# Reshaping a minibinder against SecB

The binder covers an exposed β-strand of the bacterial protein-export chaperone SecB, together with parts of the neighbouring helices. It is an 80-residue minibinder whose first strand pairs with the SecB strand through backbone hydrogen bonds. All structures and changes in binding described here are computed predictions rather than measurements.

Target sequence: MSEEQGASGEQPVFALERVYVKDVSFESPNVPDVFTWQGQPQVNVELGTQGRVVSDQGHVESVLTVTVRSTHEDRTVFIAEVQQAGLFRVSGVPDEQLEQLMGINCPTILFPYAREAISNMVTHGGFQQLLLDPVNFQALYEQSRQQQAGEAGEH

Starting binder: SRIAYVFAFARRLSPDRILIIVRASNDRGQNAEARVVVTRDGGRITPRIESVRLADSAEVNALLRAAVDREIREAERALQ

Predicted complex (target, then binder):
């Protein structure tokens, strides 16, 4: 039965149906010498979220990729990456709201799973535990859409 | 201490057309965006950039470019 009747009383749906990891990777190319280096490394975090509609029944895959690069004086301490995914069921929402769910709600839901995966990889690599700080995906999403003066290409 | 962000979303518009939206930003307020439509026409698959806005940041622009390239390849595969 199709539930494409949102205007006539159909309730919107946003549900998480499955959480899974698509890929994990860890490398530390300078072990064991890296364990003798002195001083604090620099940590850079890259966050990527991909949303893709995967069926005509409202299934959407959200993939949150978290990449952490730790460096010391331009030398790699480690690189850790996870592709943390969720299969969501989304129906009864307009296209603009679907984009917001993909950019905000889905990665917010997936982030704690990705944080744990990163922390585990880093600890297994022989390094001090790394706990990623909380991320405000709403702020990042809104900032990425900014249409303020001072940006090229006003509308 | 530094955070970079990439948002990518692909939506099939029709059996022969996929819309790709990519945005990249950092925690210093620099951002970039691209919109691409990938179209299959007579067995030929062609990406067309509908719009692009670059940041004043080589890092952000590189993140945008890498994500656009990946999304185009995925869309081409999905279209044939």
């Amino acid at each position: 039965m199709s539930e494409e009747q949102g205007a006539s009383g159909e309730q919107p749906v946003f549900a998480l149906e499955r959480v899974y990891v698509k890929d994990v990777s860890f490398e530390s190319p300078n072990v064991p010498d890296v364990f003798t280096w002195q001083g604090q490394p620099q940590v850079n975090v890259e966050l990527g979220t991909q949303g893709r509609v995967v069926s005509d029944q409202g299934h959407v895959e959200s993939v949150l990729t978290v990449t952490v690069r730790s460096t010391h004086e331009d030398r790699t301490v480690f690189i850790a990456e996870v592709q943390q995914a969720g299969l969501f069921r989304v129906s009864g929402v307009p296209d603009e709201q679907l984009e917001q769910l993909m950019g905000i709600n889905c990665p917010t839901i997936l982030f704690p799973y990705a944080r744990e995966a990163i922390s585990n990889m880093v600890t297994h690599g022989g390094f001090q535990q790394l706990l990623l700080d909380p991320v405000n995906f709403q702020a990042l999403y809104e900032q990425s859409r900014q249409q303020q003066a001072g940006e090229a290409g006003e509308h | 201490s530094r955070i970079a962000y990439v948002f990518a979303f692909a939506r099939r518009l029709s059996p022969d057309r996929i819309l790709i939206i990519v945005r990249a930003s950092n925690d210093r307020g620099q951002n970039a965006e691209a919109r691409v439509v990938v179209t299959r026409d007579g067995g030929r698959i062609t990406p067309r950039i509908e719009s692009v806005r670059l940041a004043d940041s080589a890092e952000v622009n590189a993140l945008l470019r890498a994500a656009v390239d990946r999304e185009i390849r995925e869309a081409e595969r999905a279209l044939q």

Each candidate is made from the working design, the best so far, and compared with it.

## Arg11Trp and Arg23Tyr

What happens when two binder arginines become aromatic?

The candidate is predicted to bind far worse and is set aside. Arg11 and Arg23 form salt bridges with target Asp95 and Glu99, respectively. Without them the binder sits differently: Trp11 meets target Gly103 and Tyr141, and Tyr23 has no lasting partner. The charge pairs may help position the binder, though the two substitutions cannot be judged separately.

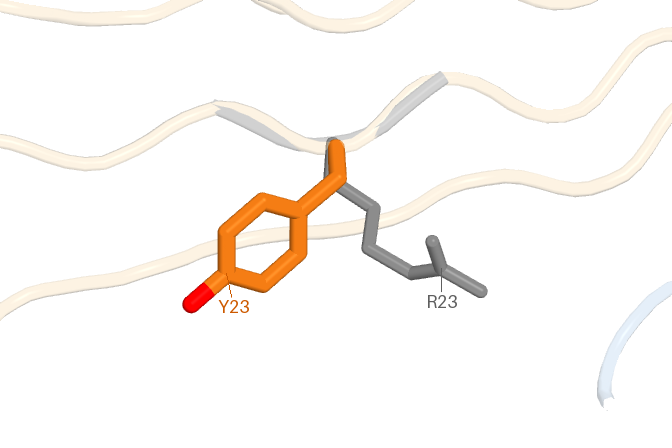
Arg23Tyr, with the old binder laid onto the new pose, shows the old side chain in gray and the new in orange, while target residues, blue in other close-ups, are too distant to appear. The close-ups each come from a single predicted structure, whose polar contacts are dashed; the text follows the consensus of the predictions, so the two can differ.

## Asn31Leu

How does leucine fare at position 31, on the binder's third strand?

It is predicted to bind worse, so asparagine stays. Asn31 hydrogen-bonds to the backbone of target Gln143 and rests against Ser144, whereas leucine only grazes them. Its hydrocarbon side chain cannot supply that bond, which probably explains the loss.

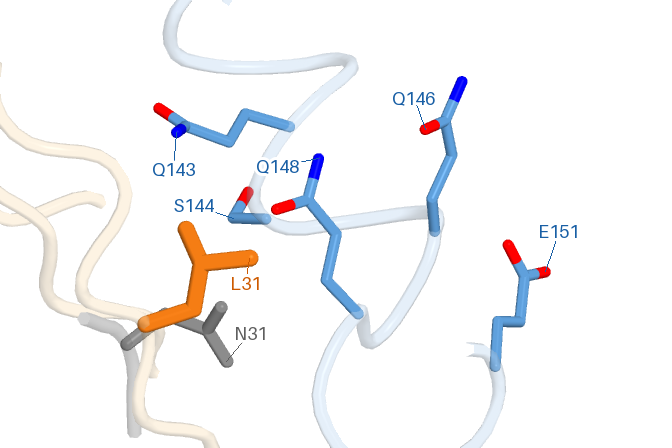
Asn31Leu is shown with target Gln143, Ser144, Gln146 and Gln148.

## Ile3Leu

Does moving a methyl branch on the binder's first strand matter?

Yes: the candidate is predicted to bind better and becomes the working design. Ile3 hardly reaches target Val45 and Leu47, while Leu3 settles against both. Branching farther from the backbone seems to suit this hydrophobic patch.

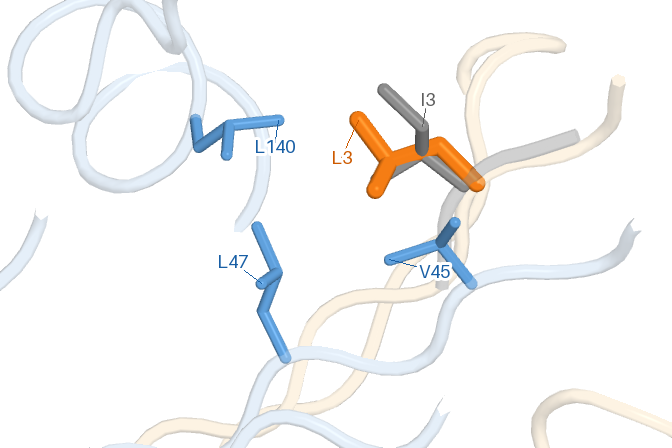
Ile3Leu is shown with target Val45, Leu47 and Leu140.

## Arg23Leu

What follows from replacing the second strand's Arg23 with leucine?

The candidate is predicted to bind about as well, and arginine remains. Leucine gives up the salt bridge to target Glu99, keeps contact with Ser144 and Arg145, and adds Tyr141. The new packing, plus relief from repulsion by target Arg145, may offset the missing bridge.

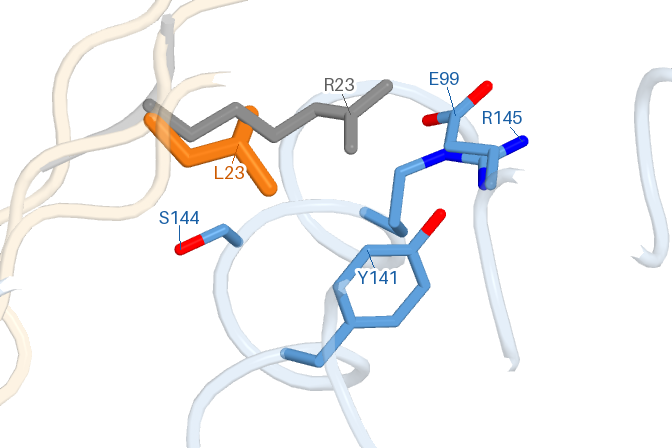
Arg23Leu appears with target Glu99, Tyr141, Ser144 and Arg145.

## Val6Asn

What if Val6, in the binder's pairing strand, becomes a polar asparagine?

Predicted binding is essentially unchanged, so valine stays. Both residues make backbone hydrogen bonds with target Leu47 and Thr49. Asparagine adds a side-chain bond to the Leu47 backbone, but burying an amide costs bonds to water, which could cancel the gain.

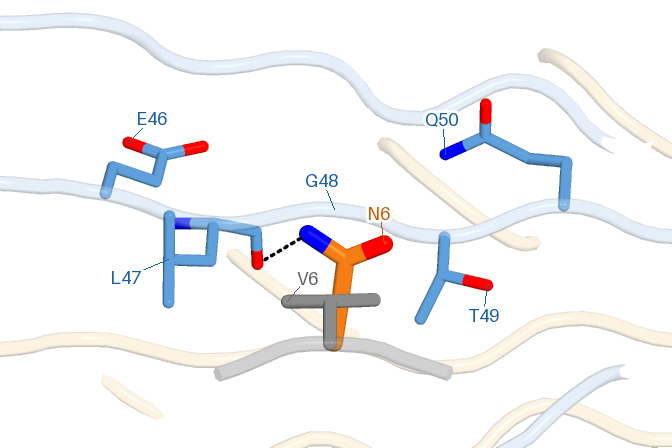
Val6Asn lies alongside the target strand from Glu46 to Gln50.

## Ser25Gln and Arg70Asn

How does the binder respond to glutamine at second-strand position 25 and asparagine at helix position 70?

It is predicted to bind worse, and neither is kept. Like serine, Gln25 touches target Ser144, and it adds hydrogen bonds to Gln143 and the Ser144 backbone. However, the short Asn70 scarcely reaches target Gln50, where arginine lies against it, and binder Asn31 loses contact with target Ser144. These losses may outweigh the new bonds, with either substitution potentially responsible.

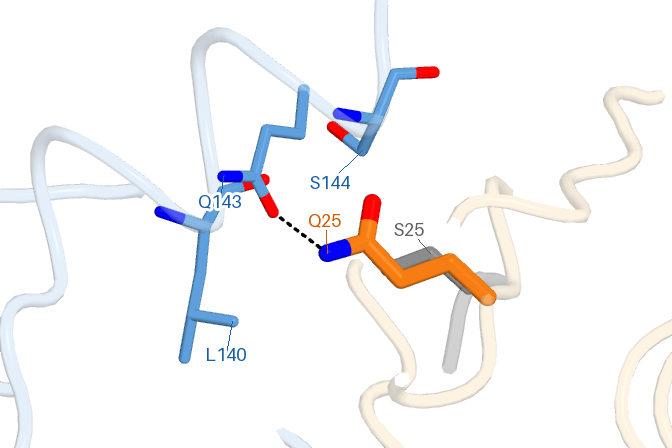
Ser25Gln is shown with target Leu140, Gln143 and Ser144.

## Ala4Ile and Ala8Tyr

What comes of enlarging two first-strand alanines to isoleucine and tyrosine?

This pair is predicted to bind far worse and is dropped. Both positions keep their backbone bonds, and Tyr8 touches target Gln50 as alanine does. Elsewhere, binder Arg70 loses target Gln50, and binder Asn31 loses a bond to the target's Gln146 backbone. Tyrosine might crowd the Gln50 site, but the contacts do not fully explain so large a decline.

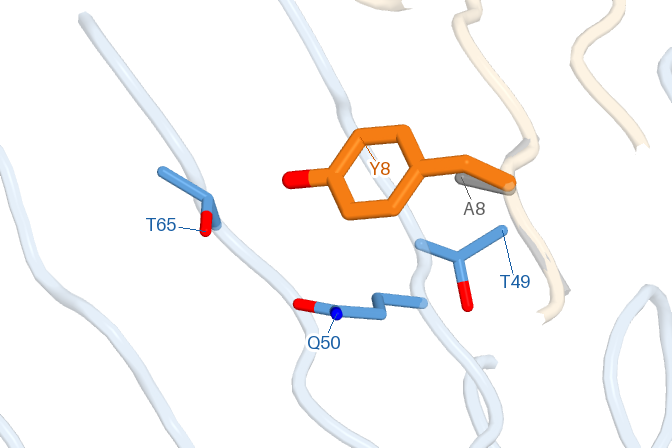
Ala8Tyr appears with target Thr49, Gln50 and Thr65.

## Ala4Gly

What does removing the side chain at binder position 4 do?

The glycine candidate is predicted to bind much the same and is not adopted. The backbone bonds to target Val45 and Leu47 persist, suggesting that alanine's methyl group contributes little.

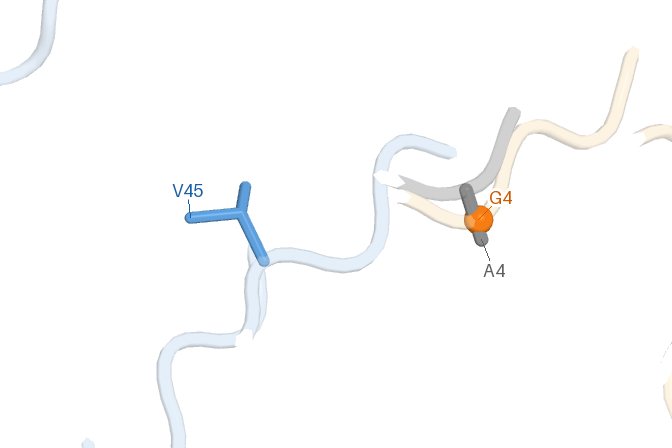
Ala4Gly is shown beside target Val45.

## Ser1Asp and Phe9Met

How do aspartate at the binder's tip and methionine in its first strand fare together?

They give a candidate predicted to bind worse, and both are discarded. Asp1, like serine, only brushes the target near Asn44. Phe9 lies against target Gly51, Leu98 and Met102, whereas methionine contacts Leu98 and Glu99. The ring may fill the space between strand and helix better, although an effect of aspartate cannot be excluded.

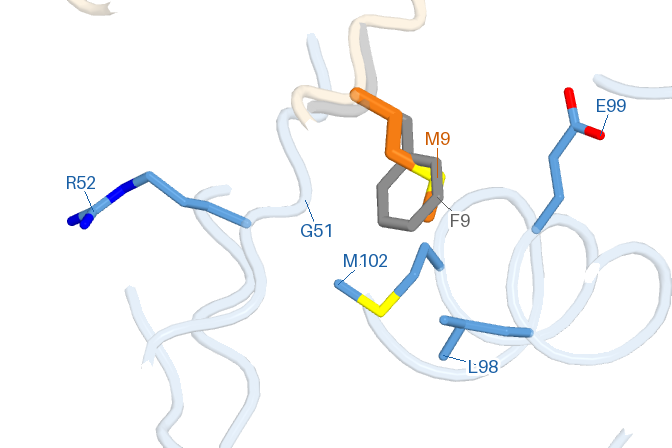
Phe9Met is shown with target Gly51, Arg52, Leu98, Glu99 and Met102.

## Arg70Lys

Does it matter which positive residue occupies position 70 in the binder's helix?

With lysine the design is predicted to bind about equally well, so arginine is retained. Arginine's packing against target Gln50 gives way to a hydrogen bond with the same residue, apparently an even trade between long side chains.

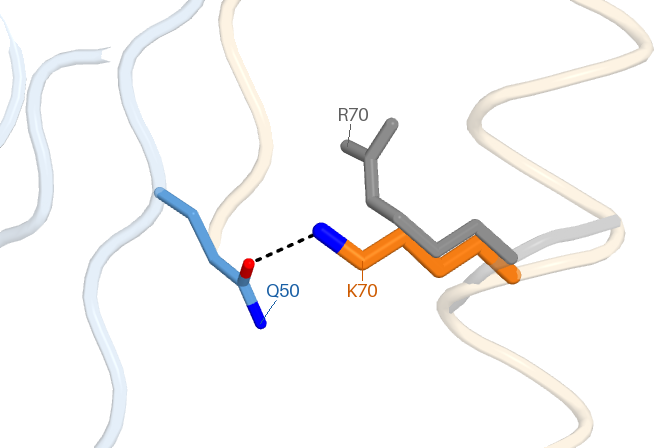
Arg70Lys appears beside target Gln50.

## Ala4Leu and Arg53Asn

What results from leucine at binder position 4 combined with asparagine at fourth-strand position 53?

The combination is predicted to bind better, and both substitutions join the working design. Leu4 keeps the backbone bonds to target Val45 and Leu47 and now leans against Glu46, whose side chain has a nonpolar stem. Arg53 bonds to the backbone of target Gln146 and contacts Gln147, while Asn53 only skims Gln147. Leucine's added packing is a plausible cause, but neither substitution is tested alone.

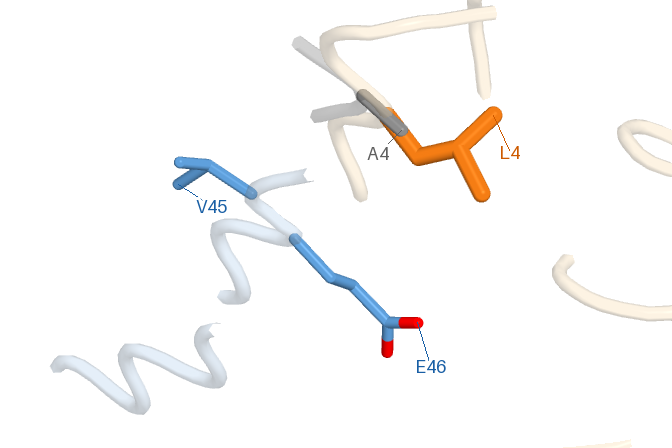
Ala4Leu is shown with target Val45 and Glu46.

## Ala55Ile

What is the effect of isoleucine in place of Ala55, in a binder loop?

The candidate is predicted to bind worse, so alanine stays. Alanine lightly touches target Gln148, while isoleucine makes no persistent target contact, and binder Tyr5 loses contact with target Tyr141. The bulkier residue may disturb the loop, but the contacts leave the cause unclear.

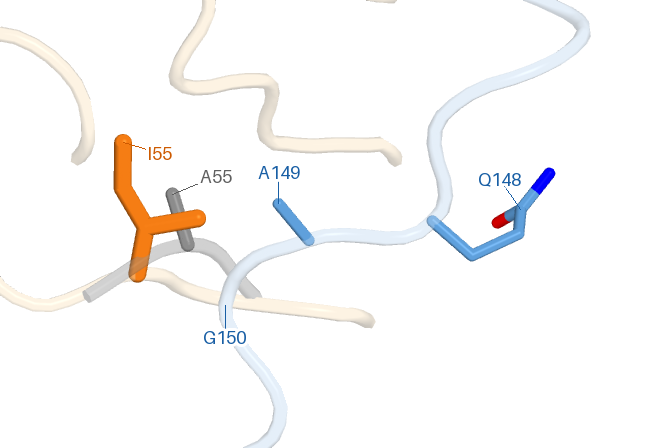
Ala55Ile appears with target Gln148, Ala149 and Gly150.

## Ser1Tyr

How does tyrosine compare with serine as the binder's first residue?

This version is predicted to bind worse and is left behind. Serine hardly meets target Asn44, whereas tyrosine contacts Val43, Val45 and Asp133, also hydrogen-bonding to the last. Meanwhile binder Phe9 loses contact with target Gly51. Anchoring the tip might shift the strand unfavorably, though the contacts alone do not explain the result.

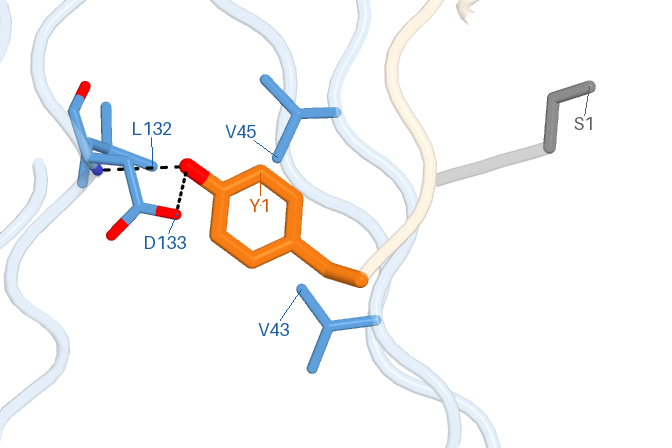
Ser1Tyr, with the old binder laid onto the new pose, is shown with target Val43, Val45, Leu132 and Asp133.

## Arg12Pro

What happens when proline replaces Arg12, toward the end of the binder's first strand?

The candidate is predicted to bind better, and proline is carried forward. Arginine has no stable partner on SecB, while the proline ring rests against target Val53. Proline often disrupts strands, but here, just beyond the paired stretch, it may add hydrophobic contact and stiffen the backbone at little cost.

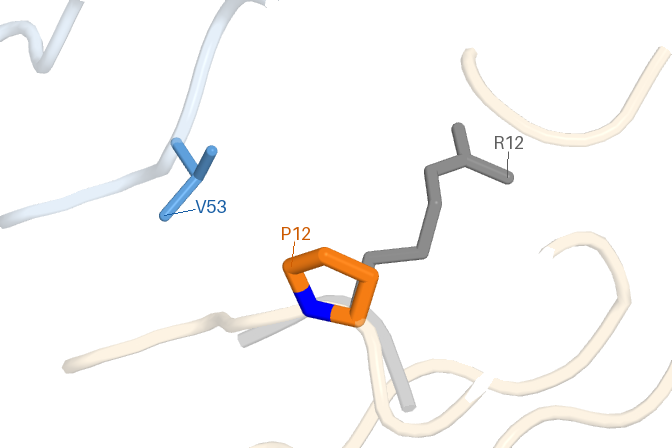
Arg12Pro is shown beside target Val53.

## Phe7Tyr

What does adding a hydroxyl to the binder's Phe7 change?

Predicted binding stays about level, and phenylalanine remains. Phe7 reaches from the first strand to target Glu99, Met102, Gly103 and Tyr141. Tyrosine keeps the last two and hydrogen-bonds to the Glu99 backbone. That gain may be balanced by the lost Met102 contact and the loss of binder Arg23's salt bridge to target Glu99.

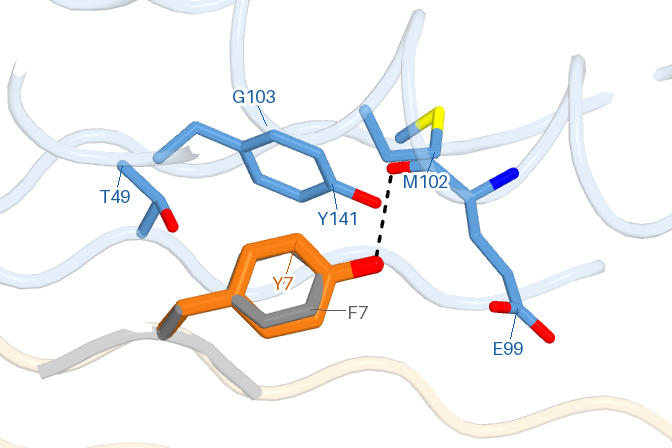
Phe7Tyr appears with target Thr49, Glu99, Met102, Gly103 and Tyr141.

## Val6Ile and Asn31Pro

How does the binder fare with isoleucine at position 6 and proline at position 31?

It is predicted to bind worse, so neither is adopted. Ile6 preserves the backbone bonds to target Leu47 and Thr49. Pro31 still touches target Ser144 but lacks asparagine's bonds to the Gln143 and Gln146 backbones. Together with Asn31Leu, this points to position 31, without clearing isoleucine.

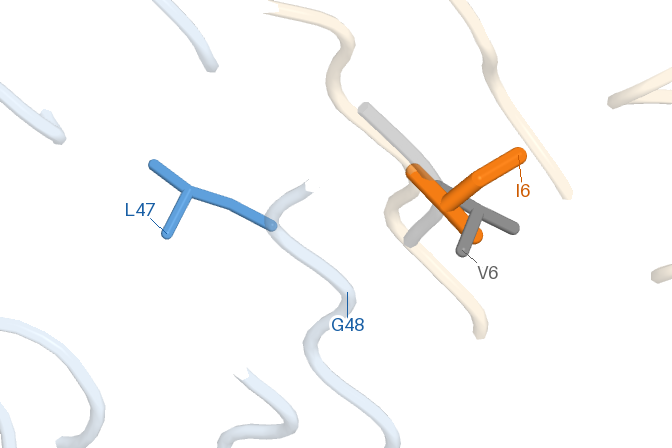
Val6Ile is shown with target Leu47 and Gly48.

## Ile3Leu, Ala4Leu, Arg12Pro and Arg53Asn together

The best design in the series carries these four substitutions and is predicted to bind far better than the start, with a confidently modelled interface.

Final binder: SRLLYVFAFARPLSPDRILIIVRASNDRGQNAEARVVVTRDGGRITPRIESVNLADSAEVNALLRAAVDREIREAERALQ

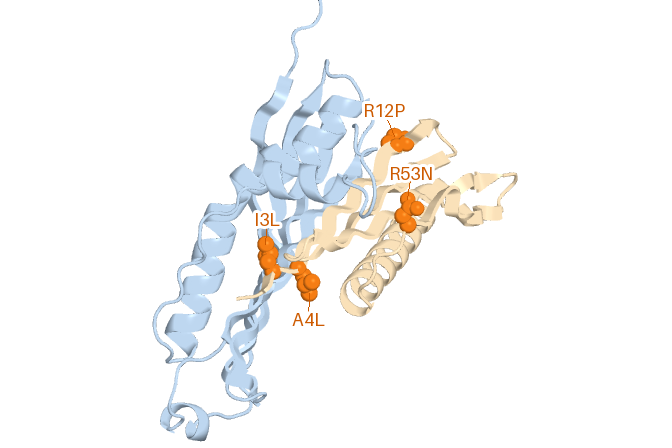
The whole final complex shows SecB in pale blue and the binder in pale orange, with side chains that differ from the start as orange spheres.

## What SecB wants from a binder

The predictions favor a strand whose positions 2, 4, 6, 8 and 10 pair through the backbone with the target from Val45 to Val53. Nonpolar side chains build on that pairing: binder Leu3 against target Val45 and Leu47, binder Pro12 against target Val53, and possibly binder Leu4 against target Glu46. Aromatic rings at binder positions 5, 7 and 9 cover the adjacent helices, with phenylalanine or tyrosine serving at 7.

Around this core, the favored designs keep binder Arg11 paired with target Asp95, a hydrogen-bonding side chain at binder position 31, and a long arginine or lysine at 70 to reach target Gln50. Binder positions 6 and 23 allow some latitude, accepting asparagine and leucine, respectively.

The predictions argue against tyrosine at binder position 1, isoleucine at 55 and nonpolar residues at 31. Less certainly, because the substitutions come in pairs, they discourage bulk at 8, losing the ring at 9, and aromatics at 11 and 23. Extra contacts alone do not ensure better predicted binding, so each is best weighed against what it displaces.